Interviewer: The target is the Aip3p/Bud6 N-terminal domain-containing protein from Agaricales: MYASYSTPAPSSRTSTSSTNTNNSSGYNGSQKSLAPGDVPTLVHNLLSSTKQLQEILRQWSLNQATESQVSDVYVQVGTEFNAIIGAFAYHQIDLSDIHSIPQELRTVLENCLAQEPSSEVFQSFAPEMKKIFYKLLKGLQSRQAAWRAVVNREAPSDSR

The starting antibody Fv, numbered sequentially along each chain, is: VH: EVKLEESGGGLVQAGGSMKLSCVASGFDFSKFYMNWVRQSPEKGLEWVAEIKNKNRKYATHYAESVKGRFSISRDDSRSTVYLQMNNLRAEDTGIYYCTRSTVIERYVLEYWGQGTSVTVSS VL: DIVLTQSPASLAVSPGQRATISCRPSESRSSKRIYYVNWFQQKPGQPPKLLIYANNYRFSGVPARFTGSGSGTDFSLNIHPMEEDDIAMYFCQQLFGNSYTFGGGTKLEIK

Predicted starting complex, target first:
């Protein structure tokens, strides 16, 4: 279970990055230093999308989903991952230890999808995927203290 | 290091035939999709053909402008993709590049060769 | 068939300034607000080089001054700050169905 991420008080929350992150990317083509989207929401969305990726790959292994559908979910994970990297960088929280996760996922998925769909193929790649998702989760969990410090700096003093 | 090296271009008369080759190295060729893209001053970049991998039964797709005249094929044991061009026309003149994509990111044409020049004289 | 309309055909920008290149597909390939528009740079005598894929992902080794953005059927490549090394042709591209389609290109020059 991933670590809890708290939300700043509503008066300090802004979605100015939503105009730059309609696709949840932290690299949306502008010179401006933007406040990112809501970090707890971004973390929730990314972790939810990693579950969707496992599920769509399982469906592929049963001939219930296409490679294109798996690809769409993988790209969604990458977009949400980049948004989180950008959001944490905005708050000066480094995630360099997990920057490799999209490439690690790509490698596993390319190897898996190169084979004929079957439950045996899915089961042979599932442990490696779970290892990568665990690495993501641990990387996010290890930044909980730094994130709580950001929340405390931005919270109204009377919001106890 | 990913490398793609095209060859087989040159001068050919209209109505003639020519076969291009692209030799790949630095990656597991058999897992990738391969494409031909051509370029001319008049038409810019124009996709020509795609061939998928073995698990996709080497399925092929062609631009309308070349259907029935061009044939893409591959030999995984030689890490080579081919373009057989028949009934050539002046508008087929250009630089022909090979490029690769993948199953998970088919829409991405990541790496390109230097190209081989094809000139179709009337 | 899908057409990608680029504008302008030619653009001159002073070093340090912003260059903006537009791409308008007649129909966009998308999924859940992710748009599959890619951008290429081509210098004279060289093959195209991938810069941006899926609208706003930079390919490996591409400097941060290159950014992609857009939605719907309106996309742009921004280069800021403009450098002399950025003189090139720029193409947008999309895979729709089984057909890869390229824009007509934009020539970027130093003003």
């Amino acid at each position: 279970m991933y670590a809890s991420y708290s939300t700043p008080a509503p008066s300090s929350r802004t979605s100015t990055s939503s105009t730059n992150t309609n696709n949840s990317s932290g690299y949306n083509g502008s010179q401006k230093s933007l406040a990112p989207g809501d970090v707890p929401t971004l973390v929730h969305n990314l972790l939810s999308s990693t579950k969707q990726l496992q599920e769509i790959l399982r469906q592929w292994s049963l001939n219930q989903a296409t490679e294109s559908q798996v690809s769409d979910v993988y790209v969604q994970v990458g977009t949400e991952f980049n948004a989180i990297i950008g959001a944490f960088a905005y708050h000066q929280i480094d995630l360099s230890d997990i920057h490799s996760i999209p490439q690690e996922l790509r490698t596993v998925l390319e190897n898996c999808l190169a084979q004929e769909p079957s439950s045996e193929v899915f089961q042979s790649f599932a442990p490696e995927m779970k290892k990568i998702f665990y690495k993501l989760l641990k990387g996010l969990q290890s930044r909980q203290a730094a994130w709580r410090a950001v929340v405390n700096r931005e919270a109204p003093s009377d919001s106890r | 290091e990913v490398k793609l090296e095209e060859s087989g271009g040159g001068l050919v008369q209209a109505g003639g035939s020519m076969k291009l080759s692209c030799v790949a190295s630095g990656f597991d060729f058999s897992k990738f999709y391969m494409n031909w893209v051509r370029q001319s001053p008049e038409k810019g970049l124009e996709w020509v053909a795609e061939i998928k991998n073995k698990n996709r039964k080497y399925a092929t797709h062609y631009a309308e402008s070349v259907k029935g005249r061009f044939s893409i094929s591959r030999d995984d044991s030689r890490s080579t993709v081919y373009l057989q061009m028949n009934n050539l026309r002046a508008e087929d003149t250009g630089i022909y590049y090979c490029t690769r994509s993948t199953v998970i990111e088919r829409y991405v044409l990541e790496y390109w060769g230097q190209g081989t020049s094809v000139t179709v004289s009337s | 068939d899908i057409v990608l309309t680029q504008s302008p055909a030619s653009l001159a920008v002073s070093p340090g300034q912003r260059a903006t290149i537009s791409c308008r597909p007649s129909e966009s390939r998308s999924s859940k607000r992710i748009y599959y528009v890619n951008w290429f740079q081509q210098k004279p005598g060289q093959p195209p080089k991938l810069l941006i894929y899926a609208n706003n992902y930079r390919f490996s080794g591409v400097p941060a001054r290159f950014t992609g953005s857009g939605s719907g059927t309106d996309f742009s490549l921004n280069i800021h700050p403009m450098e002399e090394d950025d003189i090139a042709m720029y193409f947008c591209q999309q895979l729709f169905g089984n057909s890869y389609t390229f824009g007509g290109g934009t020539k970027l020059e130093i003003k």

Designer: All structures and binding effects here are computed predictions, not experimental measurements.

Interviewer: What happens with asparagine in place of heavy Arg56?

Designer: The modelled interaction gets much weaker. In CDR-H2, arginine forms a salt bridge with target Glu67 and hydrogen-bonds to the backbone of target Leu113. Asparagine manages only a hydrogen bond to Glu67, suggesting that charge and reach matter. The starting design remains the incumbent.

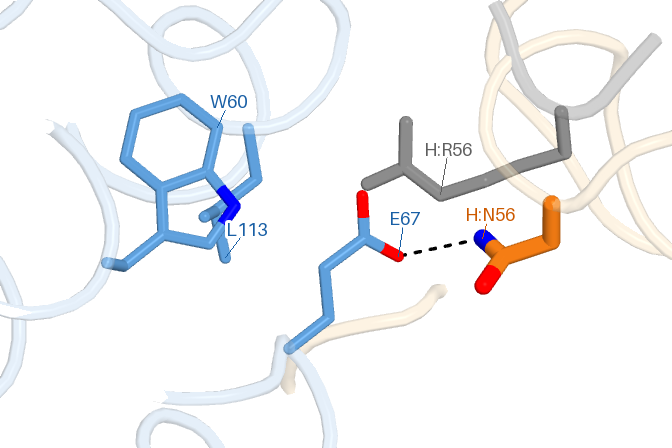
Asparagine (orange) in place of heavy Arg56 (gray), with target Trp60, Glu67 and Leu113 (blue). Only one of the repeated predictions is pictured each time, with dashes for its possible hydrogen bonds; the text counts only contacts that most of the models share.

Interviewer: And proline in place of heavy Val103?

Designer: That is computed to be favorable, and this mutant becomes the incumbent. Proline keeps valine's contact with target Leu113 but leaves target Glu67, which gains a hydrogen bond from heavy Tyr33. Heavy Phe32 also settles against target Glu110. The rigid ring may steady CDR-H3.

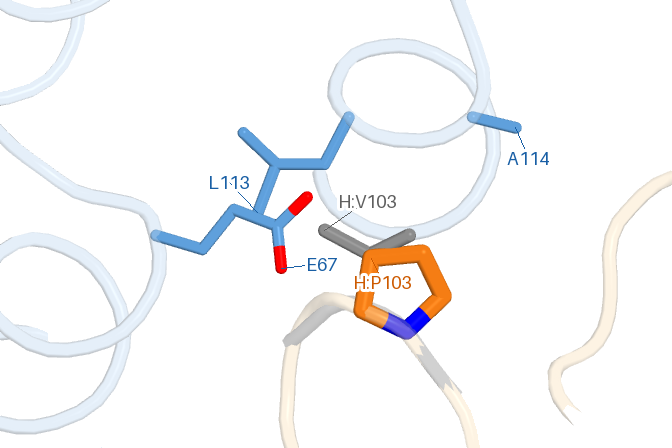
Proline in place of heavy Val103, old binder overlaid on the new pose, with target Glu67, Leu113 and Ala114.

Interviewer: What about lysine in place of heavy Tyr33?

Designer: It is computed to be strongly unfavorable. This CDR-H1 tyrosine hydrogen-bonds to target Glu67, and lysine might seem a natural partner for that acid. However, the mutant cannot be placed reliably on the target, so contacts offer no explanation.

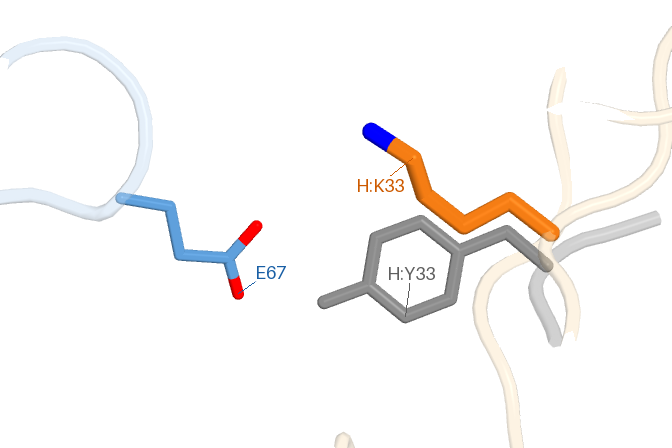
Lysine in place of heavy Tyr33, with target Glu67.

Interviewer: Alanine in place of light Arg29, together with serine in place of light Asn56?

Designer: The pair makes the modelled interaction much weaker. Alanine gives up arginine's salt bridge to target Asp72 and hydrogen bond to target Ser68. Serine only grazes target Asn82, where asparagine has no lasting contact. The lost bridge is a plausible cause, but neither mutation appears alone.

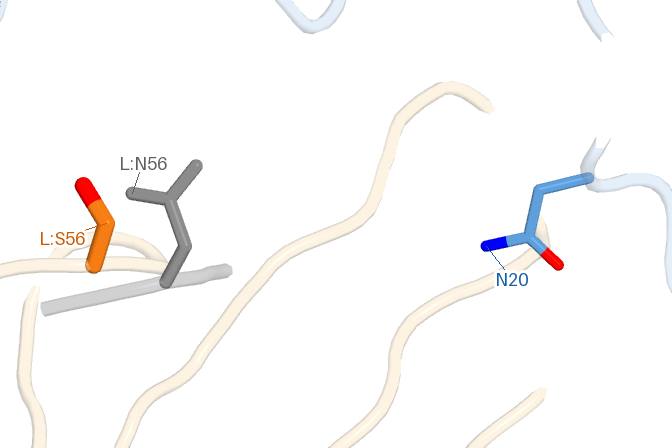
Serine in place of light Asn56, with target Asn20.

Interviewer: How does asparagine in place of heavy Tyr107 fare?

Designer: The modelled interaction gets far weaker. This CDR-H3 tyrosine merely brushes target Ser71 and Val75, and asparagine holds no consistent contact. The binder also shifts, so the ring may support the loop's shape.

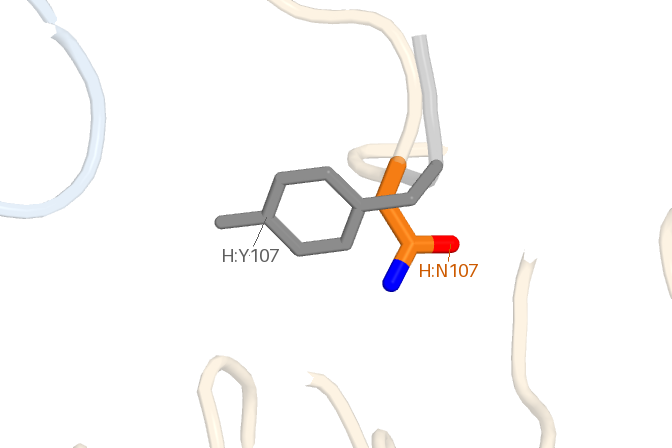
Asparagine in place of heavy Tyr107, old binder overlaid on the new pose.

Interviewer: And glutamate in place of heavy Tyr33?

Designer: This mutation is computed to be highly unfavorable. The hydrogen bond to target Glu67 gives way to neighboring negative charges. Repulsion probably contributes, but since lysine also fares badly, the position seems to need tyrosine's shape or hydroxyl.

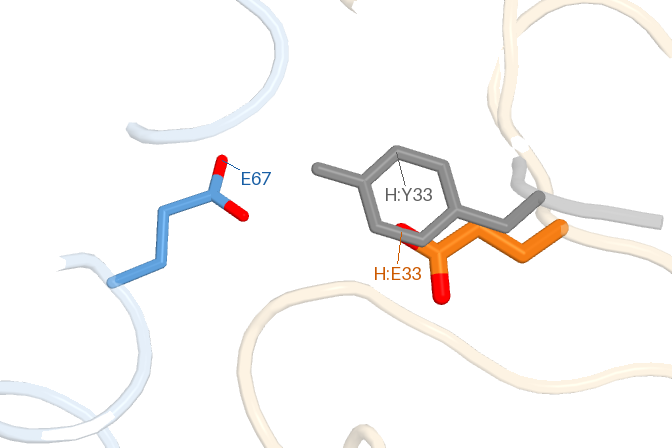
Glutamate in place of heavy Tyr33, with target Glu67.

Interviewer: What does threonine in place of light Lys32 do?

Designer: It leaves the modelled interaction much weaker. This CDR-L1 lysine skims target Gln52 and Gln76, while threonine skims only Gln76. The binder moves, and light Arg29 loses its hydrogen bond to target Ser68, though light Arg33 gains a salt bridge to target Glu80. These contacts hardly explain so large a loss.

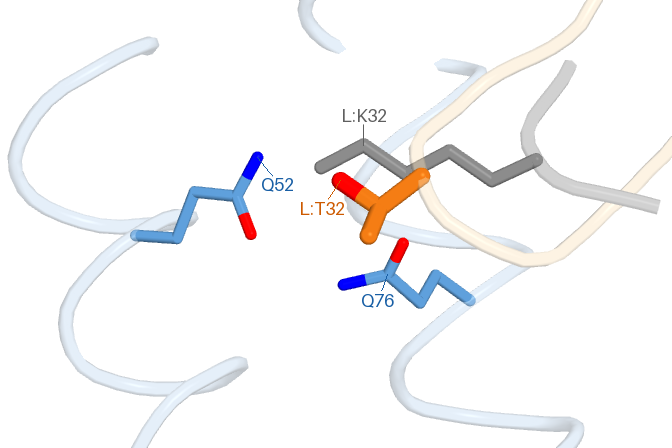
Threonine in place of light Lys32, with target Gln52 and Gln76.

Interviewer: And histidine in place of light Lys32?

Designer: The modelled interaction gets weaker, though less severely. Histidine also loses the faint contact with target Gln52, and heavy Arg56 loses a hydrogen bond to the backbone of target Gln115. Lysine's length or charge may help position the binder.

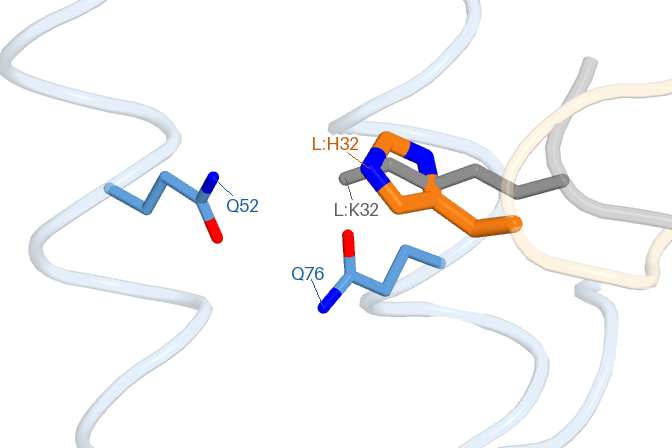
Histidine in place of light Lys32, with target Gln52 and Gln76.

Interviewer: Serine in place of light Lys32, with leucine in place of light Ile34?

Designer: Together they are computed to be strongly unfavorable. Serine hydrogen-bonds to target Gln52 and Gln76, while leucine keeps isoleucine's packing against target Val75 and Gln76 and adds Thr79. But the binder shifts, and heavy Lys31 leaves target Asn111 and Ala114. Losses elsewhere may outweigh the local gains.

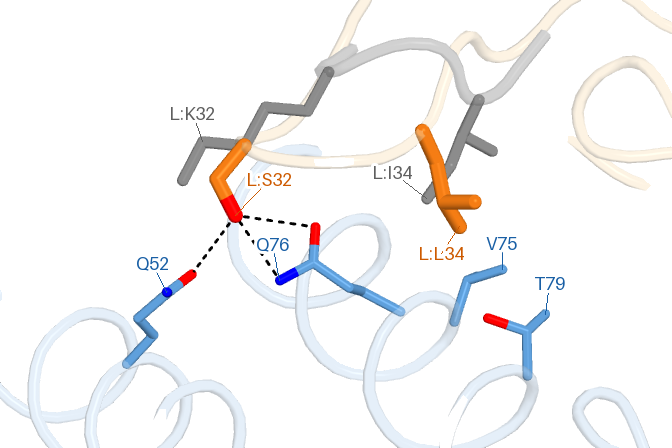
Serine in place of light Lys32 and leucine in place of light Ile34, with target Gln52, Val75, Gln76 and Thr79.

Interviewer: What about isoleucine in place of heavy Asn53?

Designer: The modelled interaction gets stronger, making this mutant the incumbent. Asparagine in CDR-H2 scarcely reaches target Ala114, whereas isoleucine rests against it. A nonpolar side chain probably suits that methyl group better, even though heavy Ile104 loses its packing against target Glu110.

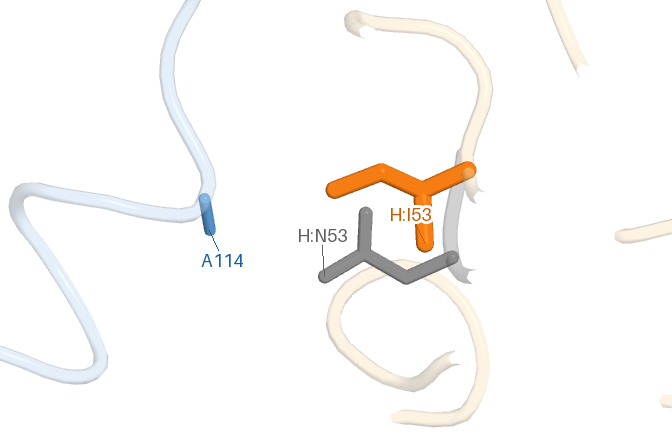
Isoleucine in place of heavy Asn53, with target Ala114.

Interviewer: Leucine in place of heavy Pro103, plus glycine in place of light Asn56?

Designer: With both, the modelled interaction gets far weaker. Leucine retains contact with target Leu113, adds Ala114, and hydrogen-bonds through its backbone to target Glu110. Glycine grazes target Asn28, where asparagine lacks a regular partner. Meanwhile, hydrogen bonds from heavy Lys31 to target Asn111 and from the heavy Ile104 backbone to target Ser71 disappear. Either mutation could loosen its loop.

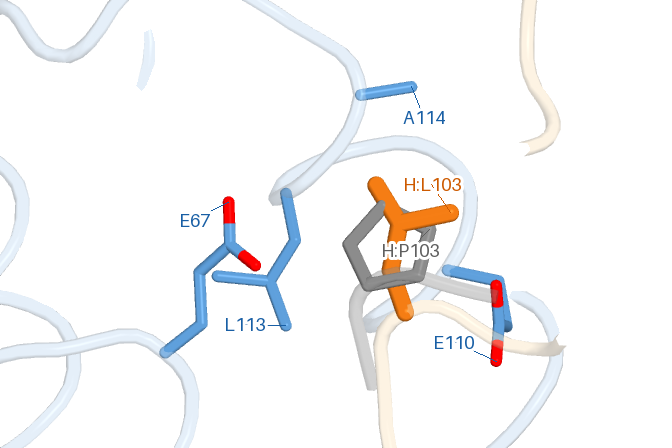
Leucine in place of heavy Pro103, with target Glu67, Glu110, Leu113 and Ala114.

Interviewer: How about arginine in place of light Ile34?

Designer: That is computed to be very unfavorable. Arginine trades packing against target Val75 and Gln76 for a salt bridge to target Asp72, while light Ser31 and Tyr36 lose their contacts with that aspartate. It seems to abandon a nonpolar patch to compete for an acid already well served.

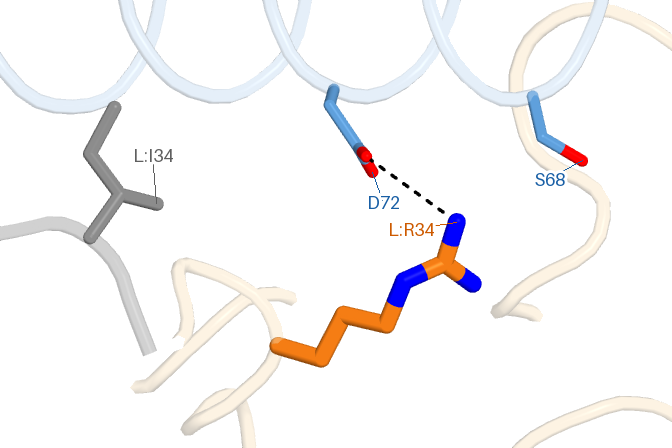
Arginine in place of light Ile34, old binder overlaid on the new pose, with target Ser68 and Asp72.

Interviewer: Alanine in place of heavy Asn55, with leucine in place of heavy Ile104?

Designer: The combination is computed to be favorable and becomes the incumbent. Alanine loses asparagine's hydrogen bond to the backbone of target Ala114 but still lies against target Gln115 and Glu116. Leucine keeps the packing against target Tyr74, Leu109 and Leu113, drops Val70, and adds Ser71, Arg106 and Glu110. Its backbone now hydrogen-bonds to target Glu110 as well as Ser71. Leucine may fit better between these helices, but neither mutation can be credited separately.

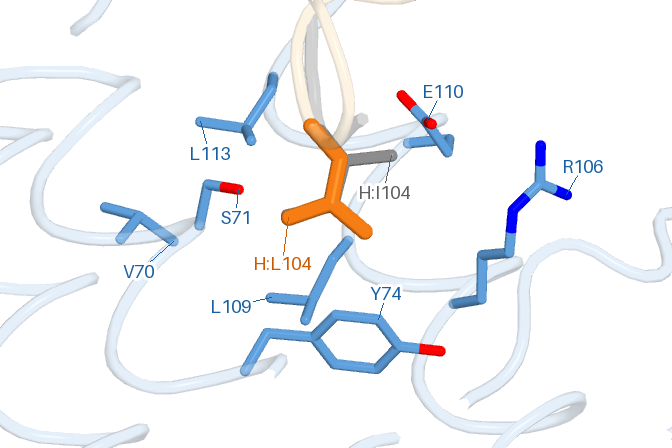
Leucine in place of heavy Ile104, with target Val70, Ser71, Tyr74, Arg106, Leu109, Glu110 and Leu113.

Interviewer: And leucine in place of heavy Ile53?

Designer: The modelled interaction is essentially unchanged, so the incumbent keeps isoleucine. Both side chains sit against target Ala114, suggesting that nonpolar contact matters more here than branching.

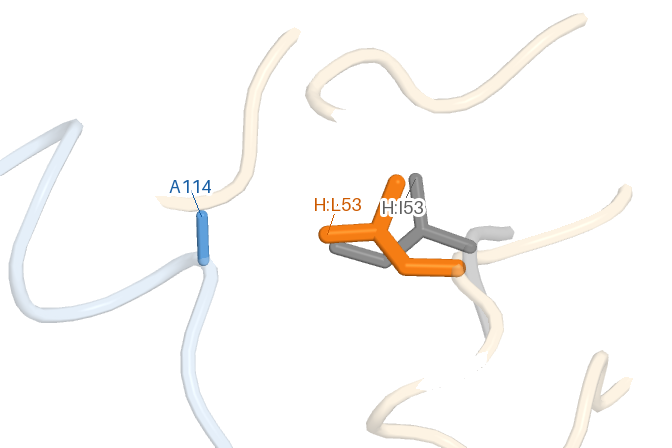
Leucine in place of heavy Ile53, with target Ala114.

Interviewer: Which design comes out best overall?

Designer: The one carrying heavy Ile53, Ala55, Pro103 and Leu104, with the light chain unchanged. Its modelled interaction is much stronger than the starting design's, and its sequence is: VH: EVKLEESGGGLVQAGGSMKLSCVASGFDFSKFYMNWVRQSPEKGLEWVAEIKIKARKYATHYAESVKGRFSISRDDSRSTVYLQMNNLRAEDTGIYYCTRSTPLERYVLEYWGQGTSVTVSS VL: DIVLTQSPASLAVSPGQRATISCRPSESRSSKRIYYVNWFQQKPGQPPKLLIYANNYRFSGVPARFTGSGSGTDFSLNIHPMEEDDIAMYFCQQLFGNSYTFGGGTKLEIK

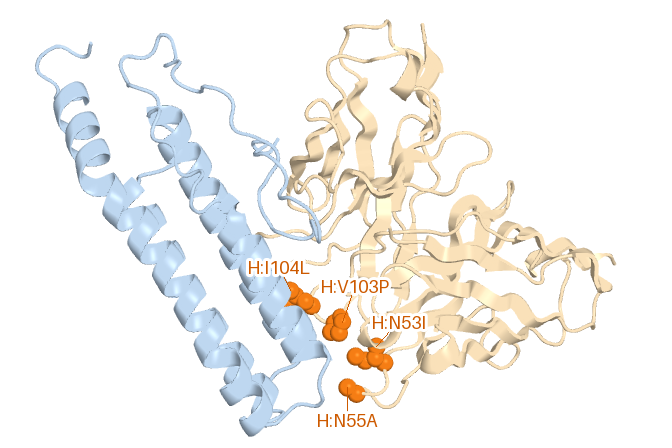
The final complex, target pale blue and binder pale orange, with side chains that differ from the start as orange spheres.

Interviewer: What does this target want from a binder?

Designer: The predictions favor a nonpolar center: heavy Pro103 and Leu104 against the target patch of Tyr74, Leu109 and Leu113, and isoleucine or leucine at heavy 53 against target Ala114. Light Ile34 covers target Val75. Around these, they favor an arginine and a tyrosine at target acids: heavy Arg56 and Tyr33 at Glu67, and light Arg29 and Tyr36 at Asp72.

They also favor keeping heavy Tyr107 and light Lys32, despite their sparse contacts. They argue against shortening those arginines, putting either charge at heavy 33, or adding polar contacts in CDR-L1 at the expense of established ones.